User: The target is the TubC N-terminal docking domain-containing protein from Azomonas agilis: MTALTQLIGKGFEVGADGDKILISPAAKLTDETRQWIHNHRSELLAELKRPTIPPHALLVRVANLLGCSGDYLLEQGLLEPCDLEEQAHTDPLVIAEGIHLDPRWIHGRLS

The starting design is a 76-residue minibinder: SPLSNALAEFRWVVRLLAKQADFEYELPDEPSEDEVRDIYVRLSRRIPNEEARKLLRRAYSRFMAFINPDNVYEVN

Co-folded model of the target and the binder:
């Protein structure tokens, strides 16, 4: 279990802006949790500052999660080239879950 | 930034679900809190699928968590 997962499990939204860690909602933080965050600062930043995913790599990862080809996703309009650029910081699982909900998705039959 | 990342996710999810719900909306490049909230409230009422509503709520909650700096604790 990573430091980030533990913090999210306590009900916080966490992100990075440069070298700053941002945590919300601030009102739910206790002195104990604030100290814990400071003690794990480097670990949290490393997890939060992962490189953005190149468009092709994002397409491949989403296609793999759905069990189809990247070409299929583009051909069906389930993903567009602009989506691959705009969603560089989005978890590929979130994208795959969204496509799975699309009525145009022929669930499992073409992959 | 976490706010811009959350907005990108919200924009994609809304586009996906609005098509399914035949929902018309306008989301500018730098929307206000009120503009995002209006879209969320109106669109979520048109989505019967629980998993779809969860996806929309996740994106919305992340945006709302970071839009107001008074609610954010910074660790330098």
């Amino acid at each position: 279990m990573t430091a980030l997962t533990q913090l999210i499990g306590k009900g916080f939204e966490v992100g990075a802006d440069g070298d700053k860690i941002l945590i919300s909602p601030a009102a739910k933080l206790t002195d104990e949790t604030r100290q814990w965050i400071h003690n794990h600062r480097s670990e949290l930043l490393a997890e939060l500052k992962r490189p953005t995913i190149p468009p092709h790599a994002l397409l491949v990862r989403v296609a793999n999660l759905l069990g189809c080809s990247g070409d299929y996703l583009l051909e069906q309009g389930l993903l567009e080239p602009c989506d691959l650029e705009e969603q560089a910081h989005t978890d590929p699982l979130v994208i795959a879950e969204g496509i799975h909900l699309d009525p145009r998705w022929i669930h499992g039959r073409l992959s | 930034s976490p706010l811009s990342n959350a907005l990108a996710e919200f924009r994609w999810v809304v586009r996906l679900l609005a098509k399914q719900a035949d929902f018309e909306y306008e989301l500018p490049d730098e929307p206000s809190e009120d503009e995002v909230r209006d879209i969320y409230v109106r669109l979520s009422r048109r989505i019967p699928n629980e998993e779809a509503r969860k996806l929309l709520r996740r994106a919305y909650s992340r945006f709302m968590a970071f839009i107001n700096p008074d609610n954010v604790y910074e660790v330098n």

Where does it sit?

Expert: The binder's first helix lies along the target surface from Asp83 to Pro103, and its third helix reaches target Glu13. Its C-terminal strand pairs with the target strand running through Ile21 and Ile23. All structures and changes in binding here come from calculation, not measurement.

User: What does Glu9His/Ala65Pro/Tyr73Phe do?

Expert: Binder Glu9 rests on target Val94, while Ala65 and Tyr73 hydrogen-bond to target Ser24 and His38, respectively. Predicted affinity falls sharply. His9 adds target Thr90, but both hydrogen bonds disappear. Proline may distort the third helix, and phenylalanine lacks tyrosine's hydroxyl; either could contribute.

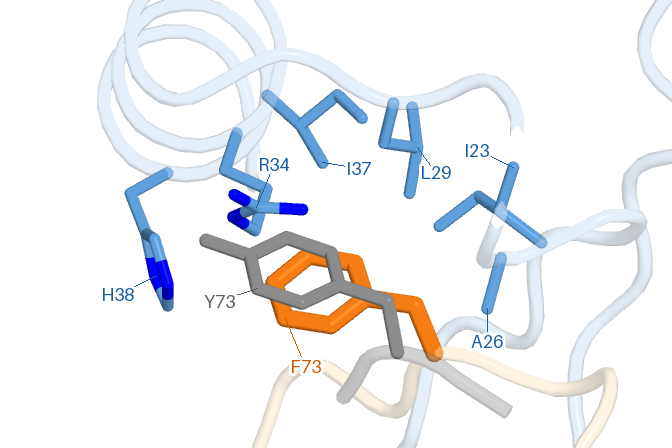
Tyr73Phe, with the old side chain gray, the new one orange, and target residues including Ile23, Arg34 and His38 blue. The close-ups each come from a single predicted structure, whose polar contacts are dashed; some don't hold up in repeat predictions, and the text doesn't count them.

User: And Leu3Ala/Asn5Glu?

Expert: Binder Leu3 has no lasting target contact, and Asn5 leans on target His89. The calculation disfavors the pair. Glu5 still meets His89, but binder Pro2 loses target Gly15, Ala16 and Leu22, suggesting that the start of the helix sits less snugly.

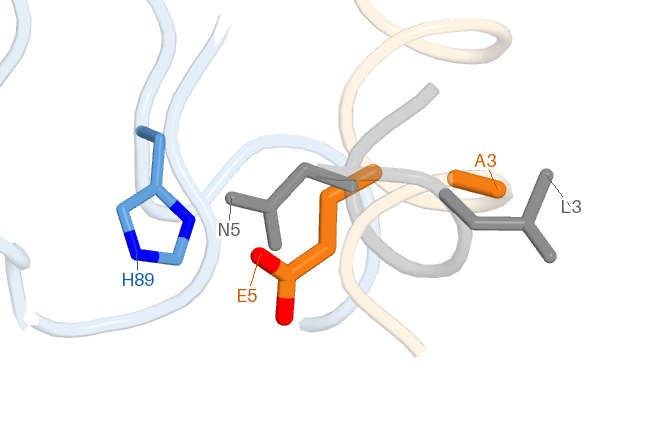
Leu3Ala/Asn5Glu with target His89.

User: How does Arg15Lys/Gln20Lys compare?

Expert: Binder Arg15 forms a salt bridge with target Asp83, and Gln20 hydrogen-bonds to the backbone of target Leu101. Predicted affinity is essentially unchanged. Lys15 reaches both Glu80 and Asp83 on the target, while position 20 loses its hydrogen bond, so a gain and a loss may cancel.

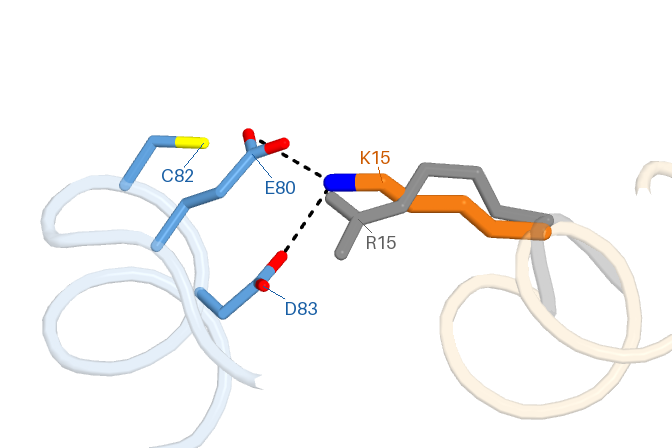
Arg15Lys with target Glu80 and Asp83.

User: What about Gln20Leu/Leu55Phe/Glu74Ile?

Expert: Besides Gln20's hydrogen bond, this involves binder Glu74's salt bridge to target Lys20, and Leu55, which only grazes target Val94, Glu97, Gly98 and Leu101. The calculation has no clear preference. Phe55 settles against that patch, perhaps compensating for the loss of both polar links.

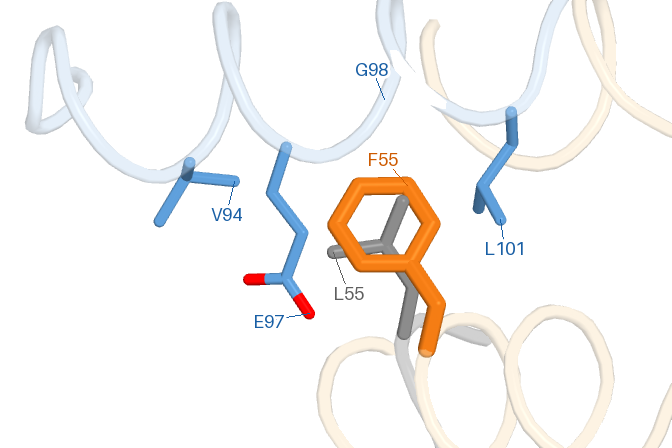
Leu55Phe with target Val94, Glu97, Gly98 and Leu101.

User: And Asn71Val/Tyr73Asp?

Expert: Binder Asn71 and Tyr73 make backbone hydrogen bonds to target Ala26 and Ile23, and the tyrosine also lies against target Leu29 and Arg34. Predicted affinity falls. The binder shifts, with its Asp70 now pairing with Ile23 and its Val75 losing target Ile21. A short, charged aspartate probably cannot cover the surface that held the strand in register.

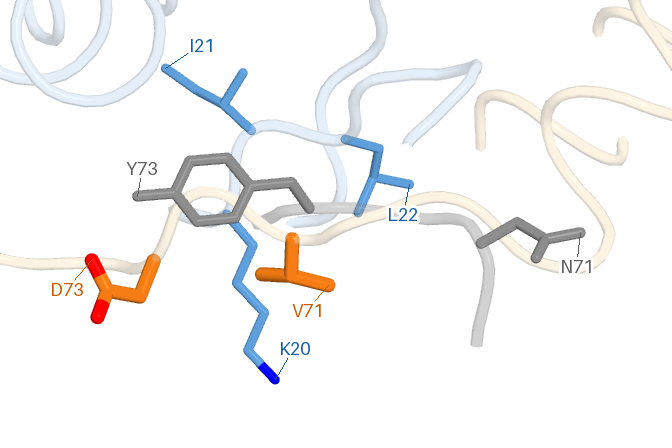
Asn71Val/Tyr73Asp near target Lys20, Ile21 and Leu22, with the old binder overlaid on the new pose.

User: What happens with Ala65Leu?

Expert: Binder Ala65 sits against target Glu13, its backbone bonded to target Ser24. The mutation is strongly disfavored by the calculation. Leucine keeps both contacts, so they do not explain the drop, though the space may be too tight for a larger side chain.

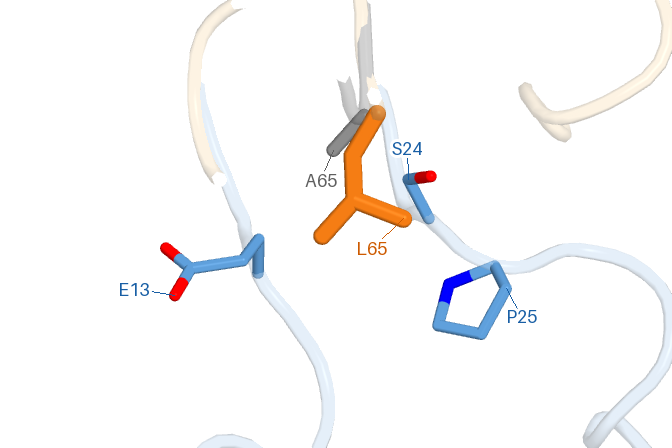
Ala65Leu with target Glu13, Ser24 and Pro25.

User: And Asn49Asp?

Expert: Binder Asn49, in a loop, just brushes target Leu101. Predicted affinity holds steady. Aspartate is equally peripheral, which probably makes its charge unimportant.

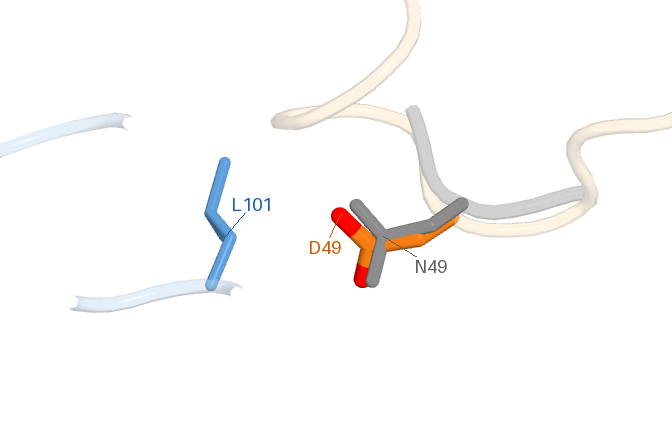
Asn49Asp with target Leu101.

User: How does Glu9Leu/Asn71Asp/Tyr73Arg fare?

Expert: Binder Glu9 touches target Val94, and Asn71 and Tyr73 bond to the target backbone. The calculation rates it about level, so the starting design remains the parent sequence. Leu9 keeps Val94, and both backbone pairings survive. Arg73 gives up target Arg34 and His38 but still covers Ala26 and Leu29, where its long side chain may stand in for the ring.

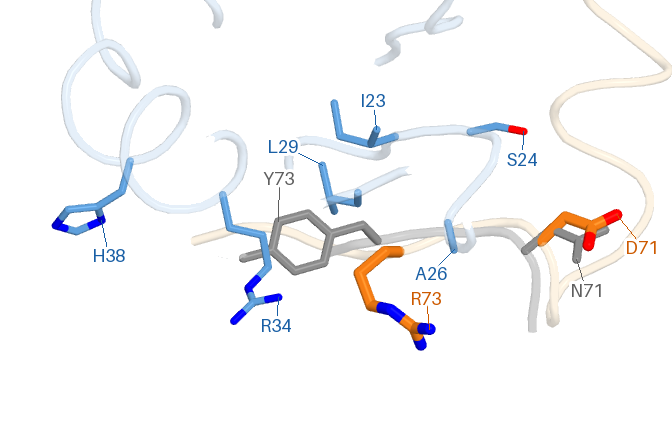
Asn71Asp/Tyr73Arg with target Ile23, Ala26, Leu29, Arg34 and His38.

User: What does Ala6Arg/Leu55Tyr do?

Expert: Binder Ala6 has no consistent partner, and Leu55 only skims the target helix around Gly98. Predicted affinity rises, and this becomes the parent sequence. Arg6 forms a salt bridge with target Glu13 and a hydrogen bond to the backbone of target Val14. Tyr55 lies against target Val94, Glu97, Gly98 and Leu101, hydrogen-bonding to the backbone at Val94 and Gly98. Glycine leaves the helix backbone exposed, which likely suits a ring with a polar tip. This design cannot divide the credit between the mutations.

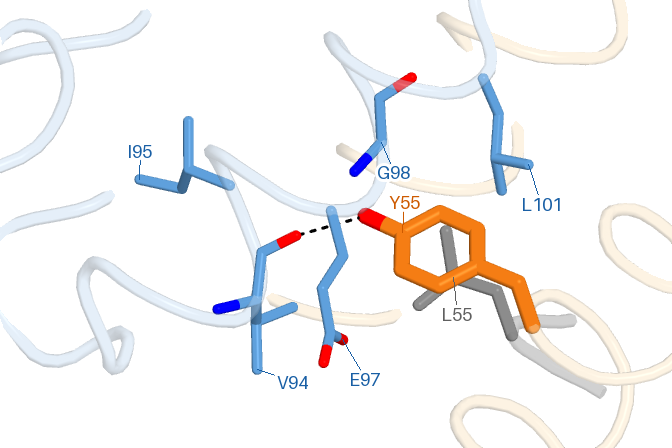
Leu55Tyr with target Val94, Glu97, Gly98 and Leu101.

User: And Asn5Glu/Trp12Phe/Leu16Ile?

Expert: Binder Asn5 touches target His89; Trp12 sits among target Leu79, Asp83, Gln87, Ile95 and Ile99; and Leu16 meets target Gly98 and Asp102. The calculation favors the set, and it is carried forward. Glu5 keeps His89, Phe12 drops Ile99, and Ile16 drops Asp102. Smaller or differently branched side chains might seat the helix more comfortably, but the contacts show no obvious gain.

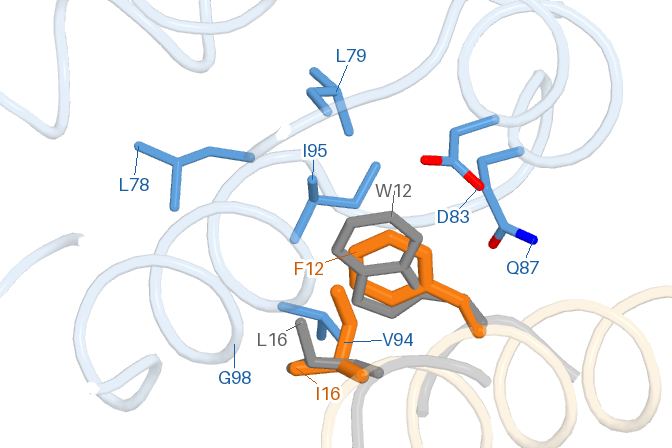
Trp12Phe/Leu16Ile with target Leu79, Asp83, Gln87, Ile95 and Gly98.

User: What about Glu5Arg/Tyr55Leu?

Expert: Binder Glu5 rests on target His89, and Tyr55 bonds to the target helix backbone. Predicted affinity falls steeply. Arg5 gains a hydrogen bond to His89, but Leu55 retains only target Glu97, making the missing tyrosine the likelier cause.

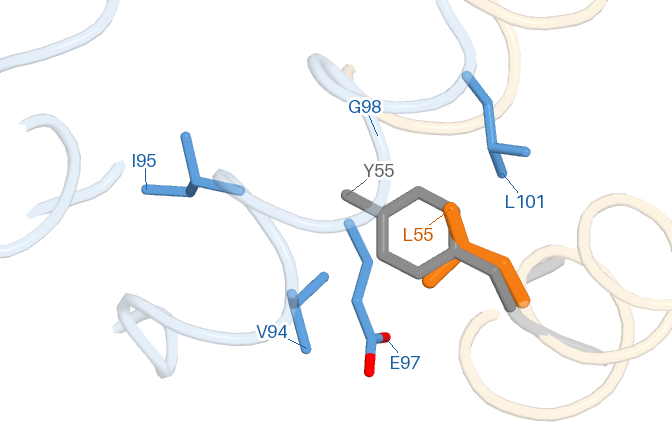
Tyr55Leu with target Val94, Glu97, Gly98 and Leu101.

User: And Arg15Lys alone?

Expert: In this parent sequence, binder Arg15 forms salt bridges with target Glu80 and Asp83. Predicted affinity rises, and the mutation is kept. Lysine has the same partners, so the contacts leave the gain unexplained. Its compact charged tip may simply fit the acidic pair better.

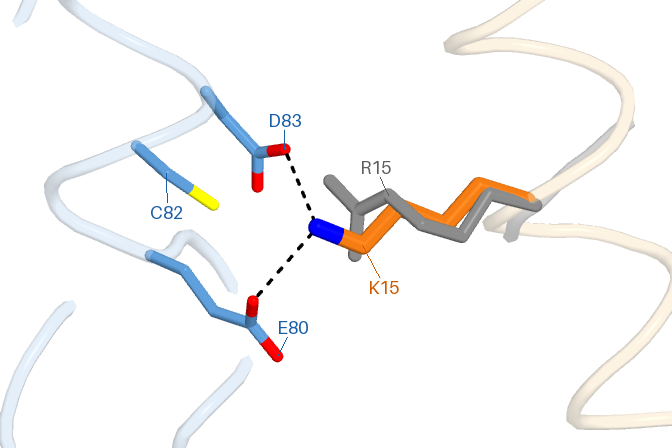
Arg15Lys with target Glu80, Cys82 and Asp83.

User: How does Lys15Arg/Tyr55Leu compare?

Expert: Binder Lys15 engages that acidic pair, and Tyr55 covers the patch around target Gly98. The calculation heavily disfavors the combination. Arg15 holds only target Asp83, binder Lys19 loses target Glu80, and Leu55 touches only target Glu97. Both sites probably suffer.

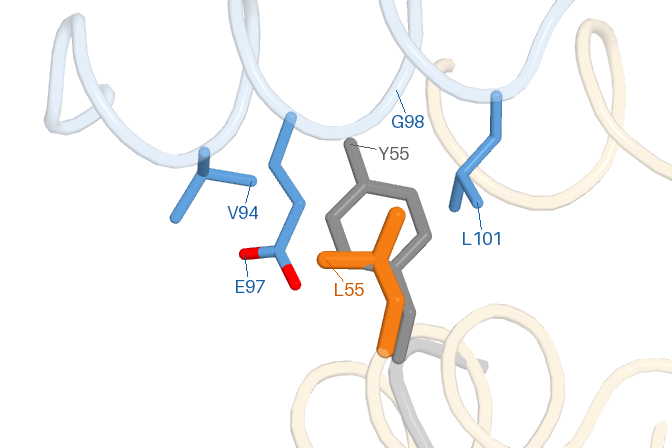
Tyr55Leu with target Val94, Glu97, Gly98 and Leu101.

User: And Glu51Trp/Phe66His/Val75Tyr?

Expert: Binder Glu51 grazes target Leu101; Phe66 nestles among target Glu13, Val14, Leu22, Ile23 and Ser24; and Val75 meets target Ile37, His38 and Arg41. There is a large fall in predicted affinity. Trp51 reaches Leu101, but His66 nearly loses touch with the target. Tyr75 drops Ile37 and hydrogen-bonds to His38, while binder Tyr73 loses its own bond there. A polar ring at 66 and extra bulk at 75 may both suit these partly hydrophobic sites poorly.

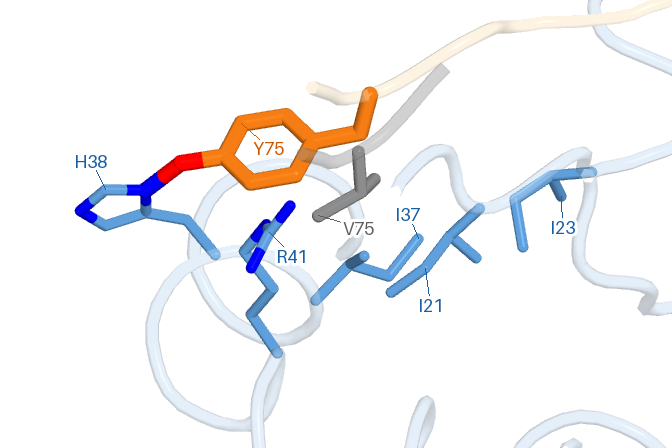
Val75Tyr with target Ile21, Ile37, His38 and Arg41.

User: What does Tyr55Leu do by itself?

Expert: Binder Tyr55 supplies both packing and hydrogen bonds at target Val94 and Gly98. Predicted affinity falls sharply. Leucine touches only target Glu97 and Leu101, and its side chain cannot hydrogen-bond. This isolates the tyrosine's contribution, which probably comes from ring and hydroxyl together.

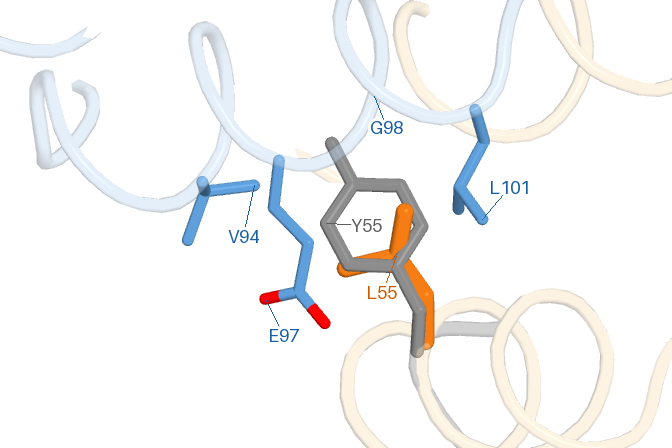
Tyr55Leu with target Val94, Glu97, Gly98 and Leu101.

User: And Gln20Ala/Tyr55Leu?

Expert: Binder Gln20 now just rests on target Pro103, while Tyr55 holds the target helix. The pair is disfavored by the calculation, though less severely than Tyr55Leu alone. Ala20 keeps Pro103, and Leu55 meets only target Glu97. The lost tyrosine likely explains the fall; the contacts do not show why it is milder.

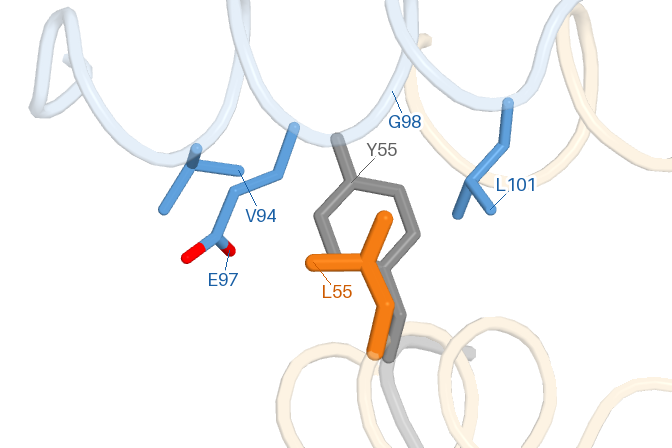
Tyr55Leu with target Val94, Glu97, Gly98 and Leu101.

User: What about Glu9Asp/Arg62Lys/Glu74Asp?

Expert: Binder Glu9 lies on target Thr90 and Val94, while Arg62 and Glu74 form salt bridges with target Glu13 and Lys20, respectively. Predicted affinity falls a long way. Asp74 keeps its bridge, but Lys62 does not. Asp9 gains target Arg50 and a backbone bond at target Asp91, yet sits close to that residue's negative charge. Repulsion and the lost bridge may outweigh the gains.

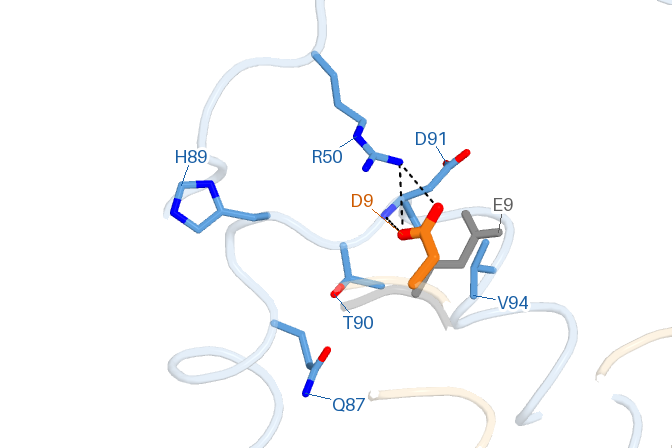
Glu9Asp with target Arg50, Thr90, Asp91 and Val94.

User: And Arg6Ala/Glu9Tyr?

Expert: Binder Arg6 holds target Glu13 and Val14, and Glu9 touches target Thr90 and Val94. The calculation strongly disfavors this design. Ala6 has no steady partner, Tyr9 keeps only Val94, and binder Tyr55 loses its packing there. Removing the arginine probably costs, although crowding by the new ring could too.

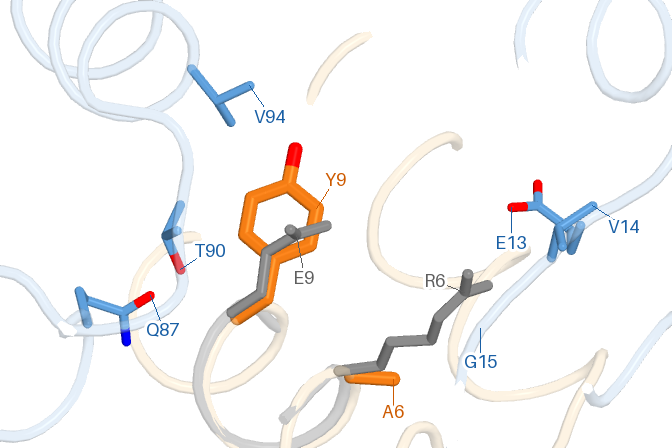
Arg6Ala/Glu9Tyr with target Glu13, Val14, Thr90 and Val94.

User: How does Glu5Asp/Arg62Met/Val72Phe fare?

Expert: Binder Glu5 touches target His89, Arg62 pairs with target Glu13, and Val72 rests on target Leu22. Predicted affinity falls markedly. Phe72 adds target Ser24, but the shorter Asp5 hardly reaches His89, and neutral Met62 cannot form a salt bridge. Losing that bridge is a plausible cause, though it is not isolated.

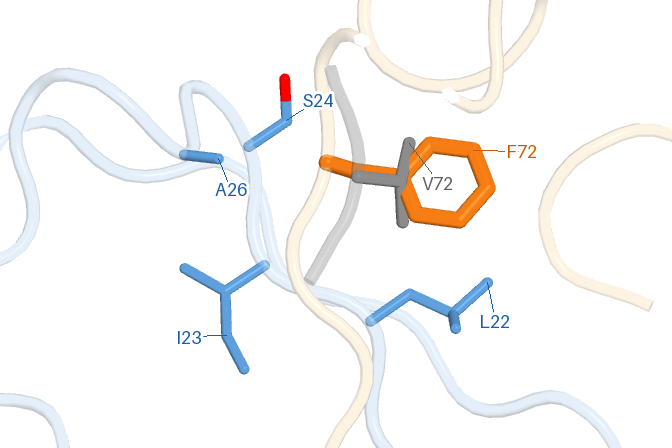
Val72Phe with target Leu22 and Ser24.

User: Which design is best overall?

Expert: The one carrying Asn5Glu/Ala6Arg/Trp12Phe/Arg15Lys/Leu16Ile/Leu55Tyr. Its modelled interface is confident, and its predicted affinity is far above the starting design's.

Its sequence is: SPLSERLAEFRFVVKILAKQADFEYELPDEPSEDEVRDIYVRLSRRIPNEEARKYLRRAYSRFMAFINPDNVYEVN

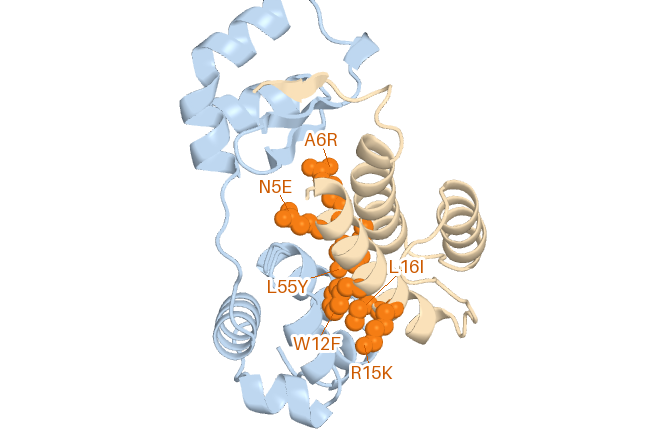
The final complex, with the target pale blue, the binder pale orange, and side chains that differ from the start as orange spheres.

User: What does this target want from a binder?

Expert: The predictions most clearly favor tyrosine at binder position 55, against the target helix at Val94 and Gly98; lysine at 15, facing target Glu80 and Asp83; and a small alanine at 65, beside target Glu13 and Ser24.

On evidence from combined mutations, they also favor arginines at 6 and 62 around target Glu13, and hydrophobic side chains at 12, 16 and 66. The C-terminal strand should stay paired with target Ile21 and Ile23, with a long or aromatic side chain at 73 and a compact hydrophobic one at 75.

The predictions argue against leucine at 55 or 65 and, less certainly, against proline at 65, histidine at 66, and aspartate at 9 or 73.